Interviewer: A tyrosine in a helix of this fungal 3-oxoacyl-[acyl-carrier-protein] reductase meets an aspartate from a nanobody.

The target sequence is: MGDYALPLSGKVAVVTGGSRSIGEAIAMELARRGATVVITHVSARSEAHVKEICARIEALPHKPSAHSIRVDLSTLSAPEQVTSSLLEWRGKDLSIDILVNNAGVERVKGLGEISVDDYDTVFNLNVRGVILLTQALLPYLNKNGRIINIGSVGGRSAFKDLSLYCASKAALEGLTRSWAAELGGNGITVNCVAPGPVPSELLDNIPKEIVEMQKTTTPLENRLGTTEEIGNIVAGLAGRDGAWITGQVISASGGWAVY

The starting nanobody is: DVQLVESGGGLVQPGGSLRLSCAASGFTFSIASMGWFRQAPGKEREFIGAIATSGGRTFYAVSEWGRFTISRDNSKNTLYLQMNSLRPEDTAVYYCAALEVYGDDVSHDKLYWGQGTLVTVSS

Computed backbone of the complex, before any changes:
């Protein structure tokens, strides 16, 4: 333990939306680097899979702790639910080093078809939920902590029929800049990682012709990125190597989008 | 109402050249990746190559060896395939395709097809 530094040893990380895809990969990589990891998820259906993720984390050679919280982050009561669960789990010694705001949702609706319910669905989770949770956890965030908002290349690119999603991810970029300015005095960095296209399901389930066409959209190696690659980038920012990067939007897209 | 209309096919002798065009409408051409496929009689549809939205970056199936060149003209909403040194084996229906990207998850992307243009390479 003392002779090899797990770079996140002793750190506590909260990863929202950690039950699949990018969120799961982020949680796994933070744990591999030594962090204690808390995962949020929203559905009863994902409960068994989240427990398996936590068990895999706890089985790593260095035996990091894992905890899960089932919560709908789009609700006004969610920040208290998360805070209460964390305090029940850790007691008065609760402290957080890394907050990854990854939970998000999209709605496919063309302009002219957008309802107030569509707006609420996307913005209550992707923007308001991020604000309220981050604010509720701020008293527990350690000096030199990390806030990492998971954006999207869609925050600066056009995705037809995804204007609410794109707007919500652009809003995260603005929050990132403002929070970096506010929190830097305590050594806290705030950054946005904007992933490019990654598959959320097995490539065999995606039409081969779509996969072939995607080879031209990503300059790096003419391929799609992986959730593991996003996890590695987030984990790197969470550690000491990220200490002088704040207020930034980092396109994690293999060159699909450049900023 | 996405429409892709291929043209320029026809009968050509071995060793000859053809330039295929694909006129596109009903979507924002300049932000779509475009590509060419072909299907010979009795065979599966085969990827030829694709060209990115901007900068003209192209990717070709290995077997084409630089005989084929893909280009696009965003001001005319038109995709091109220049085919040189044609062989009887190049006889196929040639299809234009457009990839519409619908977010970070590629499983949501849509691929649109033209009706095809026949190229026959024959003595």
């Amino acid at each position: 333990m003392g002779d090899y530094a797990l770079p996140l040893s002793g750190k506590v990380a909260v990863v929202t939306g950690g039950s699949r895809s990018i969120g799961e990969a982020i949680a796994m990589e933070l744990a591999r680097r030594g962090a204690t990891v808390v995962i949020t998820h929203v559905s009863a259906r994902s409960e068994a899979h989240v427990k398996e993720i936590c068990a895999r984390i706890e089985a790593l050679p260095h035996k990091p702790s894992a905890h899960s919280i089932r919560v709908d982050l789009s609700t006004l009561s969610a920040p208290e639910q998360v805070t209460s669960s964390l305090l029940e789990w850790r007691g008065k010694d609760l402290s957080i080093d890394i907050l990854v705001n990854n939970a998000g949702v999209e709605r496919v609706k063309g302009l002219g078809e957008i309802s107030v319910d569509d707006y609420d669905t996307v913005f209550n989770l992707n923007v308001r939920g991020v604000i309220l949770l981050t604010q509720a956890l701020l008293p527990y965030l350690n000096k030199n902590g990390r806030i990492i908002n998971i954006g999207s290349v869609g925050g600066r690119s056009a995705f037809k029929d995804l204007s609410l999603y794109c707007a919500s991810k652009a809003a995260l970029e603005g929050l990132t800049r403002s929070w970096a300015a506010e929190l830097g005095g305590n050594g806290i960095t705030v950054n946005c990682v904007a992933p490019g296209p990654v598959p959320s399901e097995l490539l065999d389930n995606i039409p081969k012709e779509i996969v072939e066409m995607q080879k031209t959209t990503t300059p790096l190696e003419n391929r799609l990125g992986t959730t593991e690659e996003i996890g590695n980038i987030v984990a790197g920012l969470a550690g000491r190597d990220g200490a002088w990067i704040t207020g930034q939007v980092i396109s994690a897209s293999g060159g699909w989008a450049v900023y | 109402d996405v429409q892709l209309v291929e043209s320029g096919g026809g009968l050509v002798q071995p060793g000859g050249s053809l330039r295929l065009s694909c006129a596109a409408s009903g979507f924002t051409f300049s932000i779509a990746s475009m590509g060419w496929f072909r299907q010979a009689p009795g065979k599966e549809r085969e990827f030829i190559g694709a060209i990115a939205t901007s900068g003209g970056r192209t990717f070709y199936a290995v077997s084409e060896w630089g005989r084929f060149t893909i280009s696009r003209d965003n001001s005319k909403n038109t995709l091109y395939l220049q085919m040189n040194s044609l062989r009887p084996e190049d006889t196929a229906v040639y299809y234009c395709a457009a990839l519409e990207v619908y977010g970070d998850d590629v499983s949501h992307d849509k691929l649109y097809w033209g009706q095809g243009t026949l190229v026959t390479v024959s003595s």

How do they fit together?

Designer: All structures and binding effects here come from prediction, not laboratory tests. With each chain numbered sequentially, that tyrosine is target Tyr165, hydrogen-bonded to Asp104 in the binder's CDR3 loop. Other CDR3 residues, CDR2 and the framework lie against the target helix bearing Met213.

Interviewer: The first step is R57E with L99I. Does it improve, impair or maintain binding?

Designer: It is predicted to impair binding severely. Binder Arg57 originally hydrogen-bonds to target Asn222 and the backbone of Thr216 and Thr218, while Leu99 rests against target Ile210, Met213 and Gln214. The variant cannot be placed reliably. Glutamate cannot donate arginine's hydrogen bonds, a plausible cause, though neither mutation is isolated.

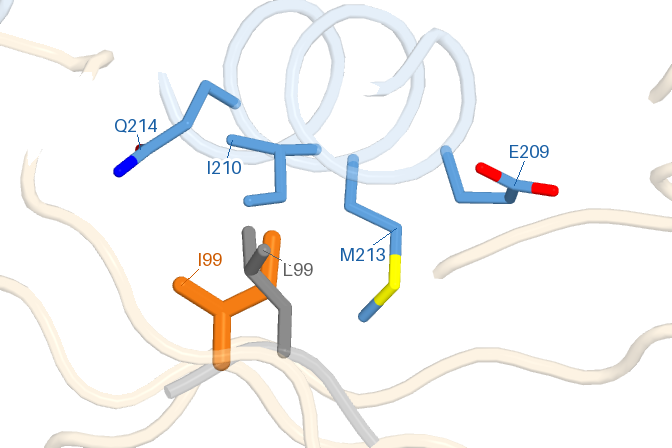
L99I, with the old side chain gray, the new one orange, and target Ile210, Met213 and Gln214 blue. Throughout, dashed lines are the polar contacts of just the one model drawn; only those that persist from model to model count as bonds in the text.

Interviewer: Does the starting design bind less or more avidly with A52V, D104S, S107T and D109S?

Designer: Less avidly, by prediction, and its placement is uncertain. Beforehand, binder Ala52 touches target Thr216, Ser107 touches Glu201, Asp104 hydrogen-bonds to Ser152 and Tyr165, and Asp109 to Gln214. A shorter serine at 104 might miss its partners, but any of the four could contribute.

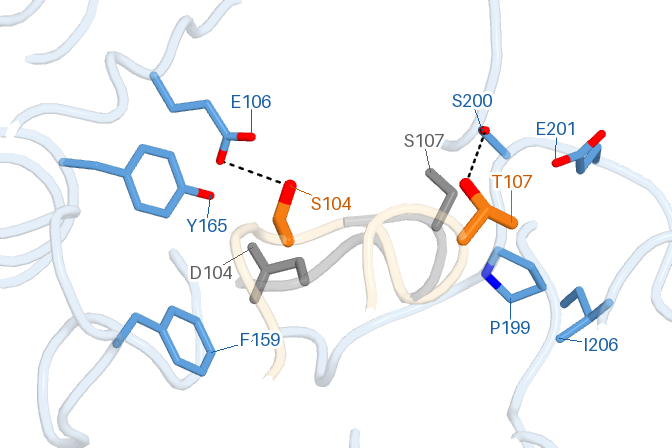
D104S and S107T, with target Tyr165, Ser200 and Glu201.

Interviewer: In what direction, if any, do Y102L and L111V move binding?

Designer: Predicted binding stays about level, so neither is kept. Binder residue 102 leaves target Lys160 and Asp161 and merely grazes Glu106 and Leu162. The smaller Val111 retains target Glu209 and Ile210 but loses Met213. Those lost contacts seem dispensable here.

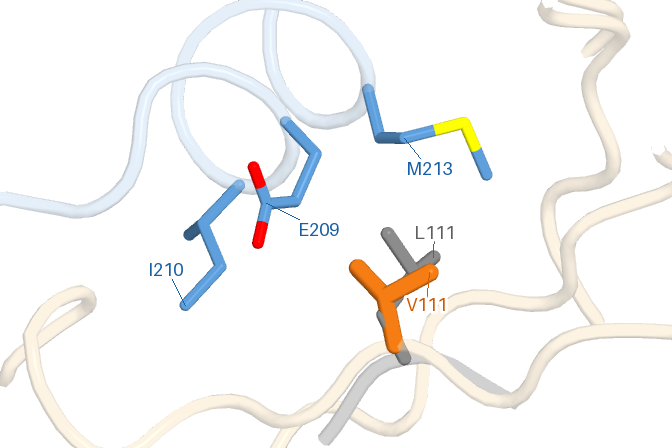
L111V, with target Glu209, Ile210 and Met213.

Interviewer: Do G103L and D105Q make a stronger binder or a weaker one?

Designer: A far weaker one is predicted, with no dependable arrangement. Binder Gly103 originally skims target Phe159 and Leu162, and Asp105 hydrogen-bonds to both backbone and side chain of target Ser200. Leucine may crowd the loop, or the longer glutamine may spoil those bonds.

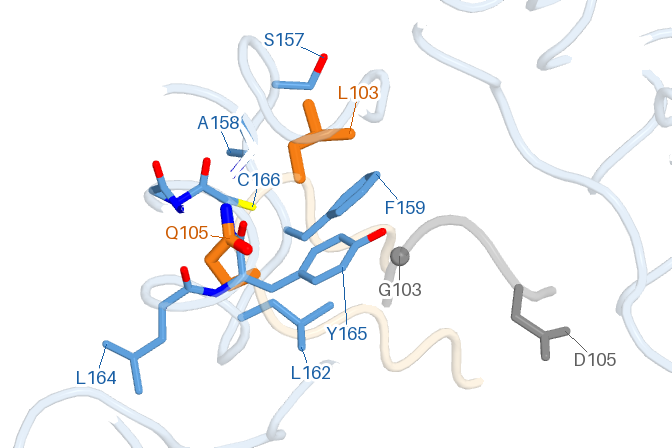
D105Q and G103L laid onto the earlier design's pose, with target Phe159, Leu162 and Tyr165.

Interviewer: Do S33Y, D104V, D105W and D109Y enhance affinity?

Designer: No, predicted affinity is diminished, so the starting design stands. Binder Ser33 only brushes the target helix, but the three aspartates hydrogen-bond to target Ser152, Tyr165, Ser200 and Gln214. Losing that polar network could explain the decline, although the new contacts are too uncertain to read.

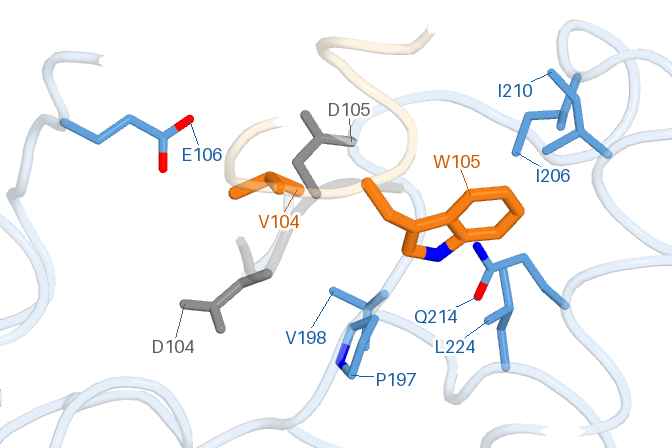
D104V and D105W, with target Glu106, Pro197 and Val198.

Interviewer: What consequence do S30W and D109Y have?

Designer: Predicted binding becomes stronger, making this the best design so far. Binder residue 109 trades its hydrogen bond with target Gln214 for packing against Pro207 and Ile210, nonpolar surfaces that suit a ring. Residue 30 has no lasting contact before or after, but the credit cannot be divided. D109Y also appears in the previous step, so a losing combination need not condemn each member.

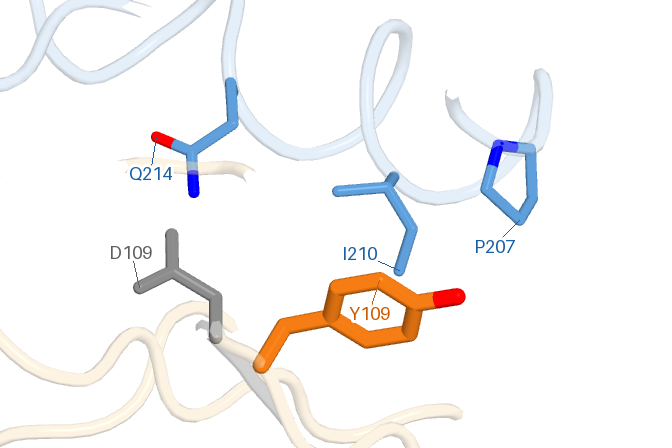
D109Y, with target Pro207, Ile210 and Gln214.

Interviewer: Building on that, what is your estimate for R57M with L111Y?

Designer: They are expected to impair binding greatly, leaving no trustworthy fit. Methionine cannot replace binder Arg57's hydrogen bond to the backbone of target Thr216, and tyrosine may be too bulky where Leu111 meets target Ile210. Both replacements of Arg57 fare badly, though each has a companion mutation.

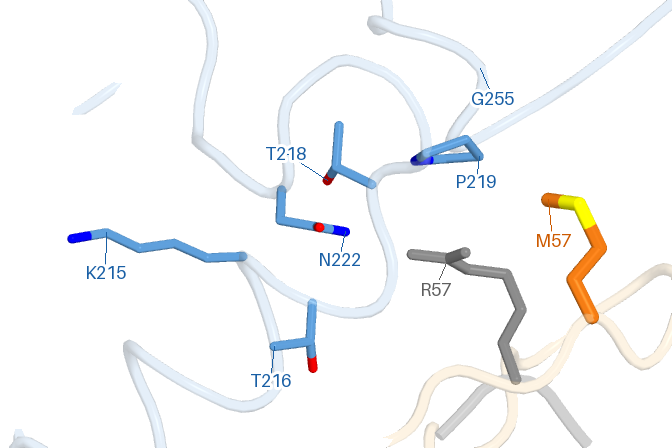
R57M, with target Thr216, Pro219 and Asn222.

Interviewer: Does the V106A variant bind less or more avidly than the best design so far?

Designer: About equally, as modelled, so it is set aside. Like valine, binder Ala106 nestles against target Pro197, Pro199 and Leu224 and bonds backbone to backbone with Val198. The extra methyl groups apparently add little.

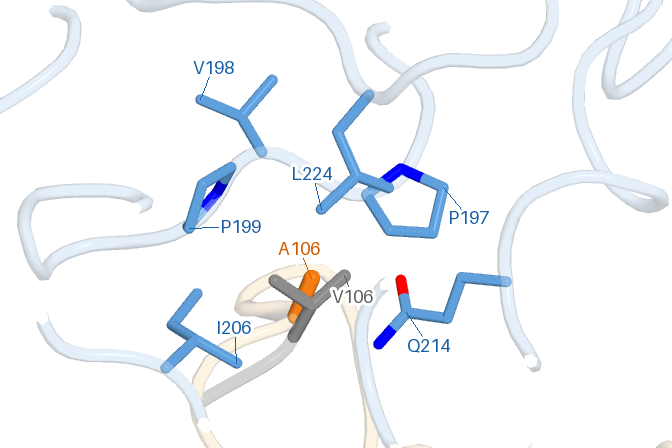
V106A, with target Pro197, Val198, Pro199 and Leu224.

Interviewer: Which way does binding move with F29S, S54R, V106A and H108R together?

Designer: Upward in the prediction, and all four carry forward. Binder Arg108 makes a salt bridge with target Glu106 where histidine makes a hydrogen bond, a plausible gain from pairing opposite charges. Ala106 stays against target Leu224, its backbone now bonding to Gln214. Binder residues 29 and 54 still make no steady contact, but Trp30 settles against target Phe159 and Lys160 while Tyr109 leaves Pro207 and Ile210. No single cause is established.

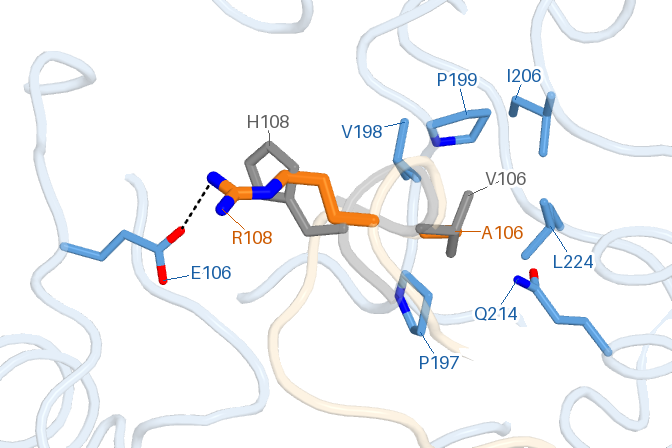
V106A and H108R, with target Glu106, Gln214 and Leu224.

Interviewer: Which better describes the M34Y variant, stronger or weaker?

Designer: A stronger predicted binder, and the new best design so far. Either side chain at this CDR1 position only grazes target Met213, so the contacts do not explain the gain.

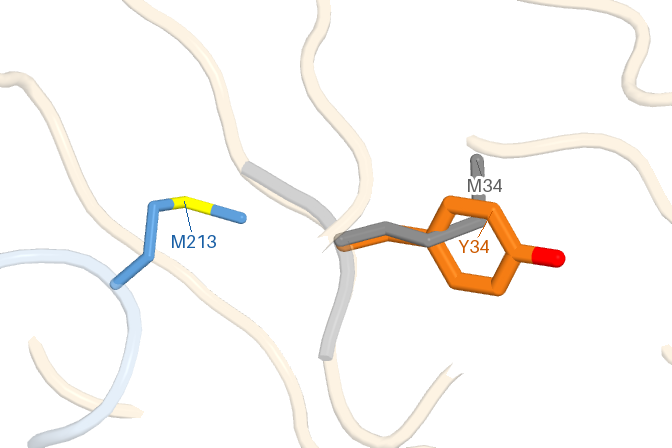
M34Y, with target Met213.

Interviewer: Does Y34W then show enhanced affinity?

Designer: No, computed affinity is diminished. Tryptophan also just brushes target Met213. Binder Ala97 loses its packing there, while Ser33 gains contact with target Met213 and Thr216. The larger ring may displace its neighbours.

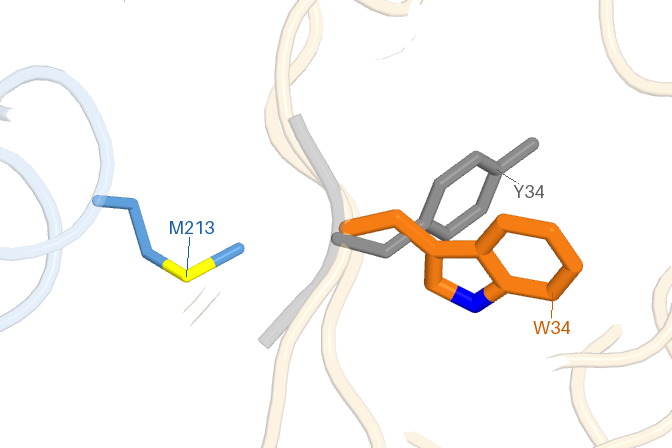
Y34W, with target Met213.

Interviewer: What follows from Y34M, G103S, Y109S and L111I?

Designer: Predicted binding is essentially unchanged, and none is kept. Binder Tyr109, by now lying against target Pro197, Ile210 and Gln214, gives way to a serine that hydrogen-bonds to Gln214. Ile111 loses target Met213, and binder residues 34 and 103 remain marginal contacts. Since this undoes the favorable M34Y, the other mutations may compensate.

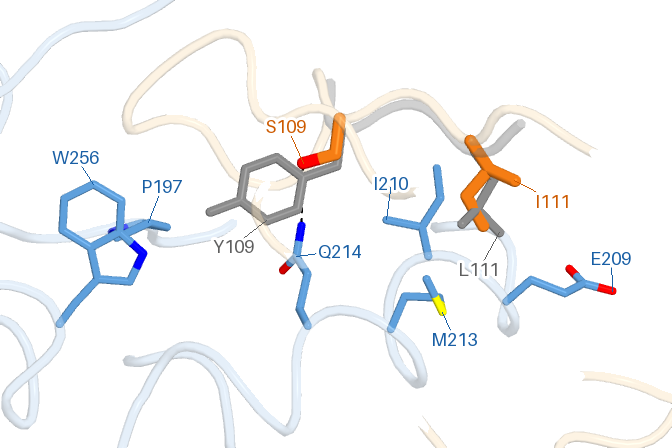
L111I and Y109S, with target Pro197, Ile210, Met213 and Gln214.

Interviewer: Do W30S, A106V, R108G and Y109N improve, impair or maintain binding?

Designer: They are predicted to impair it. Binder Ser30 gives up tryptophan's packing against target Ala158, Phe159 and Lys160, and Gly108 forfeits the salt bridge to Glu106. Asn109 swaps ring packing for a hydrogen bond to target Gln214, while Val106 retains Leu224 but lacks the Val198 backbone bond. The losses at 30 and 108 seem the likeliest causes, given the earlier tolerance at 106 and 109.

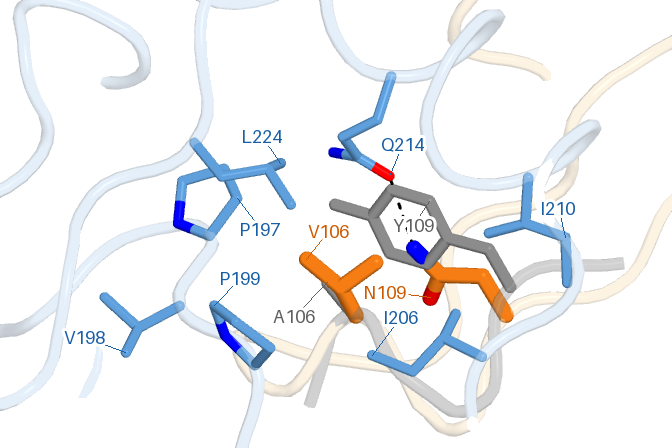
A106V and Y109N, with target Pro197, Val198, Gln214 and Leu224.

Interviewer: Does the Y34D variant bind less or more avidly?

Designer: Less avidly, by prediction. Binder residue 34 still scarcely reaches target Met213, and Ala97 again loses its packing there. With tryptophan and aspartate both falling short, tyrosine may best support the neighbouring binder residues.

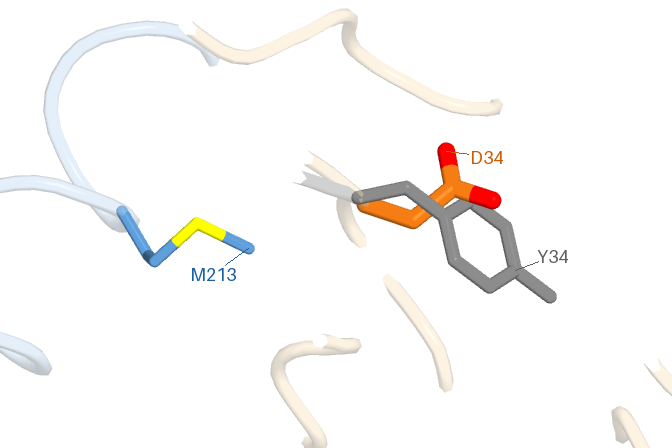
Y34D, with target Met213.

Interviewer: Which design is best overall?

Designer: The one from the M34Y step, carrying F29S, S30W, M34Y, S54R, V106A, H108R and D109Y. It is predicted to bind far better than the start, with moderate confidence in its interface.

Its sequence is: DVQLVESGGGLVQPGGSLRLSCAASGFTSWIASYGWFRQAPGKEREFIGAIATRGGRTFYAVSEWGRFTISRDNSKNTLYLQMNSLRPEDTAVYYCAALEVYGDDASRYKLYWGQGTLVTVSS

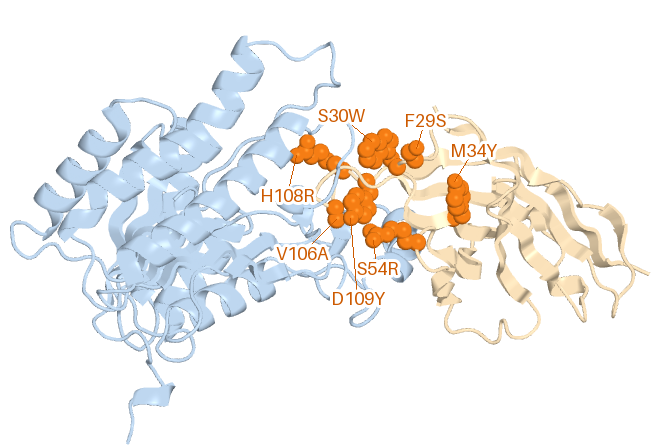
The final complex, with the target pale blue, the binder pale orange and the mutated side chains as orange spheres.

Interviewer: What does this target want from a binder?

Designer: The predictions favor polar anchors: binder Arg57 reaching the target backbone around Thr216, Asp104 bonding to Ser152 and Tyr165, Asp105 to Ser200, and Arg108 pairing with Glu106. Around them, they favor nonpolar packing, with binder Trp30 against target Phe159, and Leu99 and Leu111 against Ile210 and Met213. Most of this rests on combined mutations, whereas the preference for tyrosine at binder position 34 rests on single ones.

Binder positions 102, 106, 109 and 111 tolerate some variation. The predictions argue against replacing Arg57 or the two anchoring aspartates, removing Trp30 and Arg108 together, placing tryptophan or aspartate at 34, and possibly adding bulk at 103.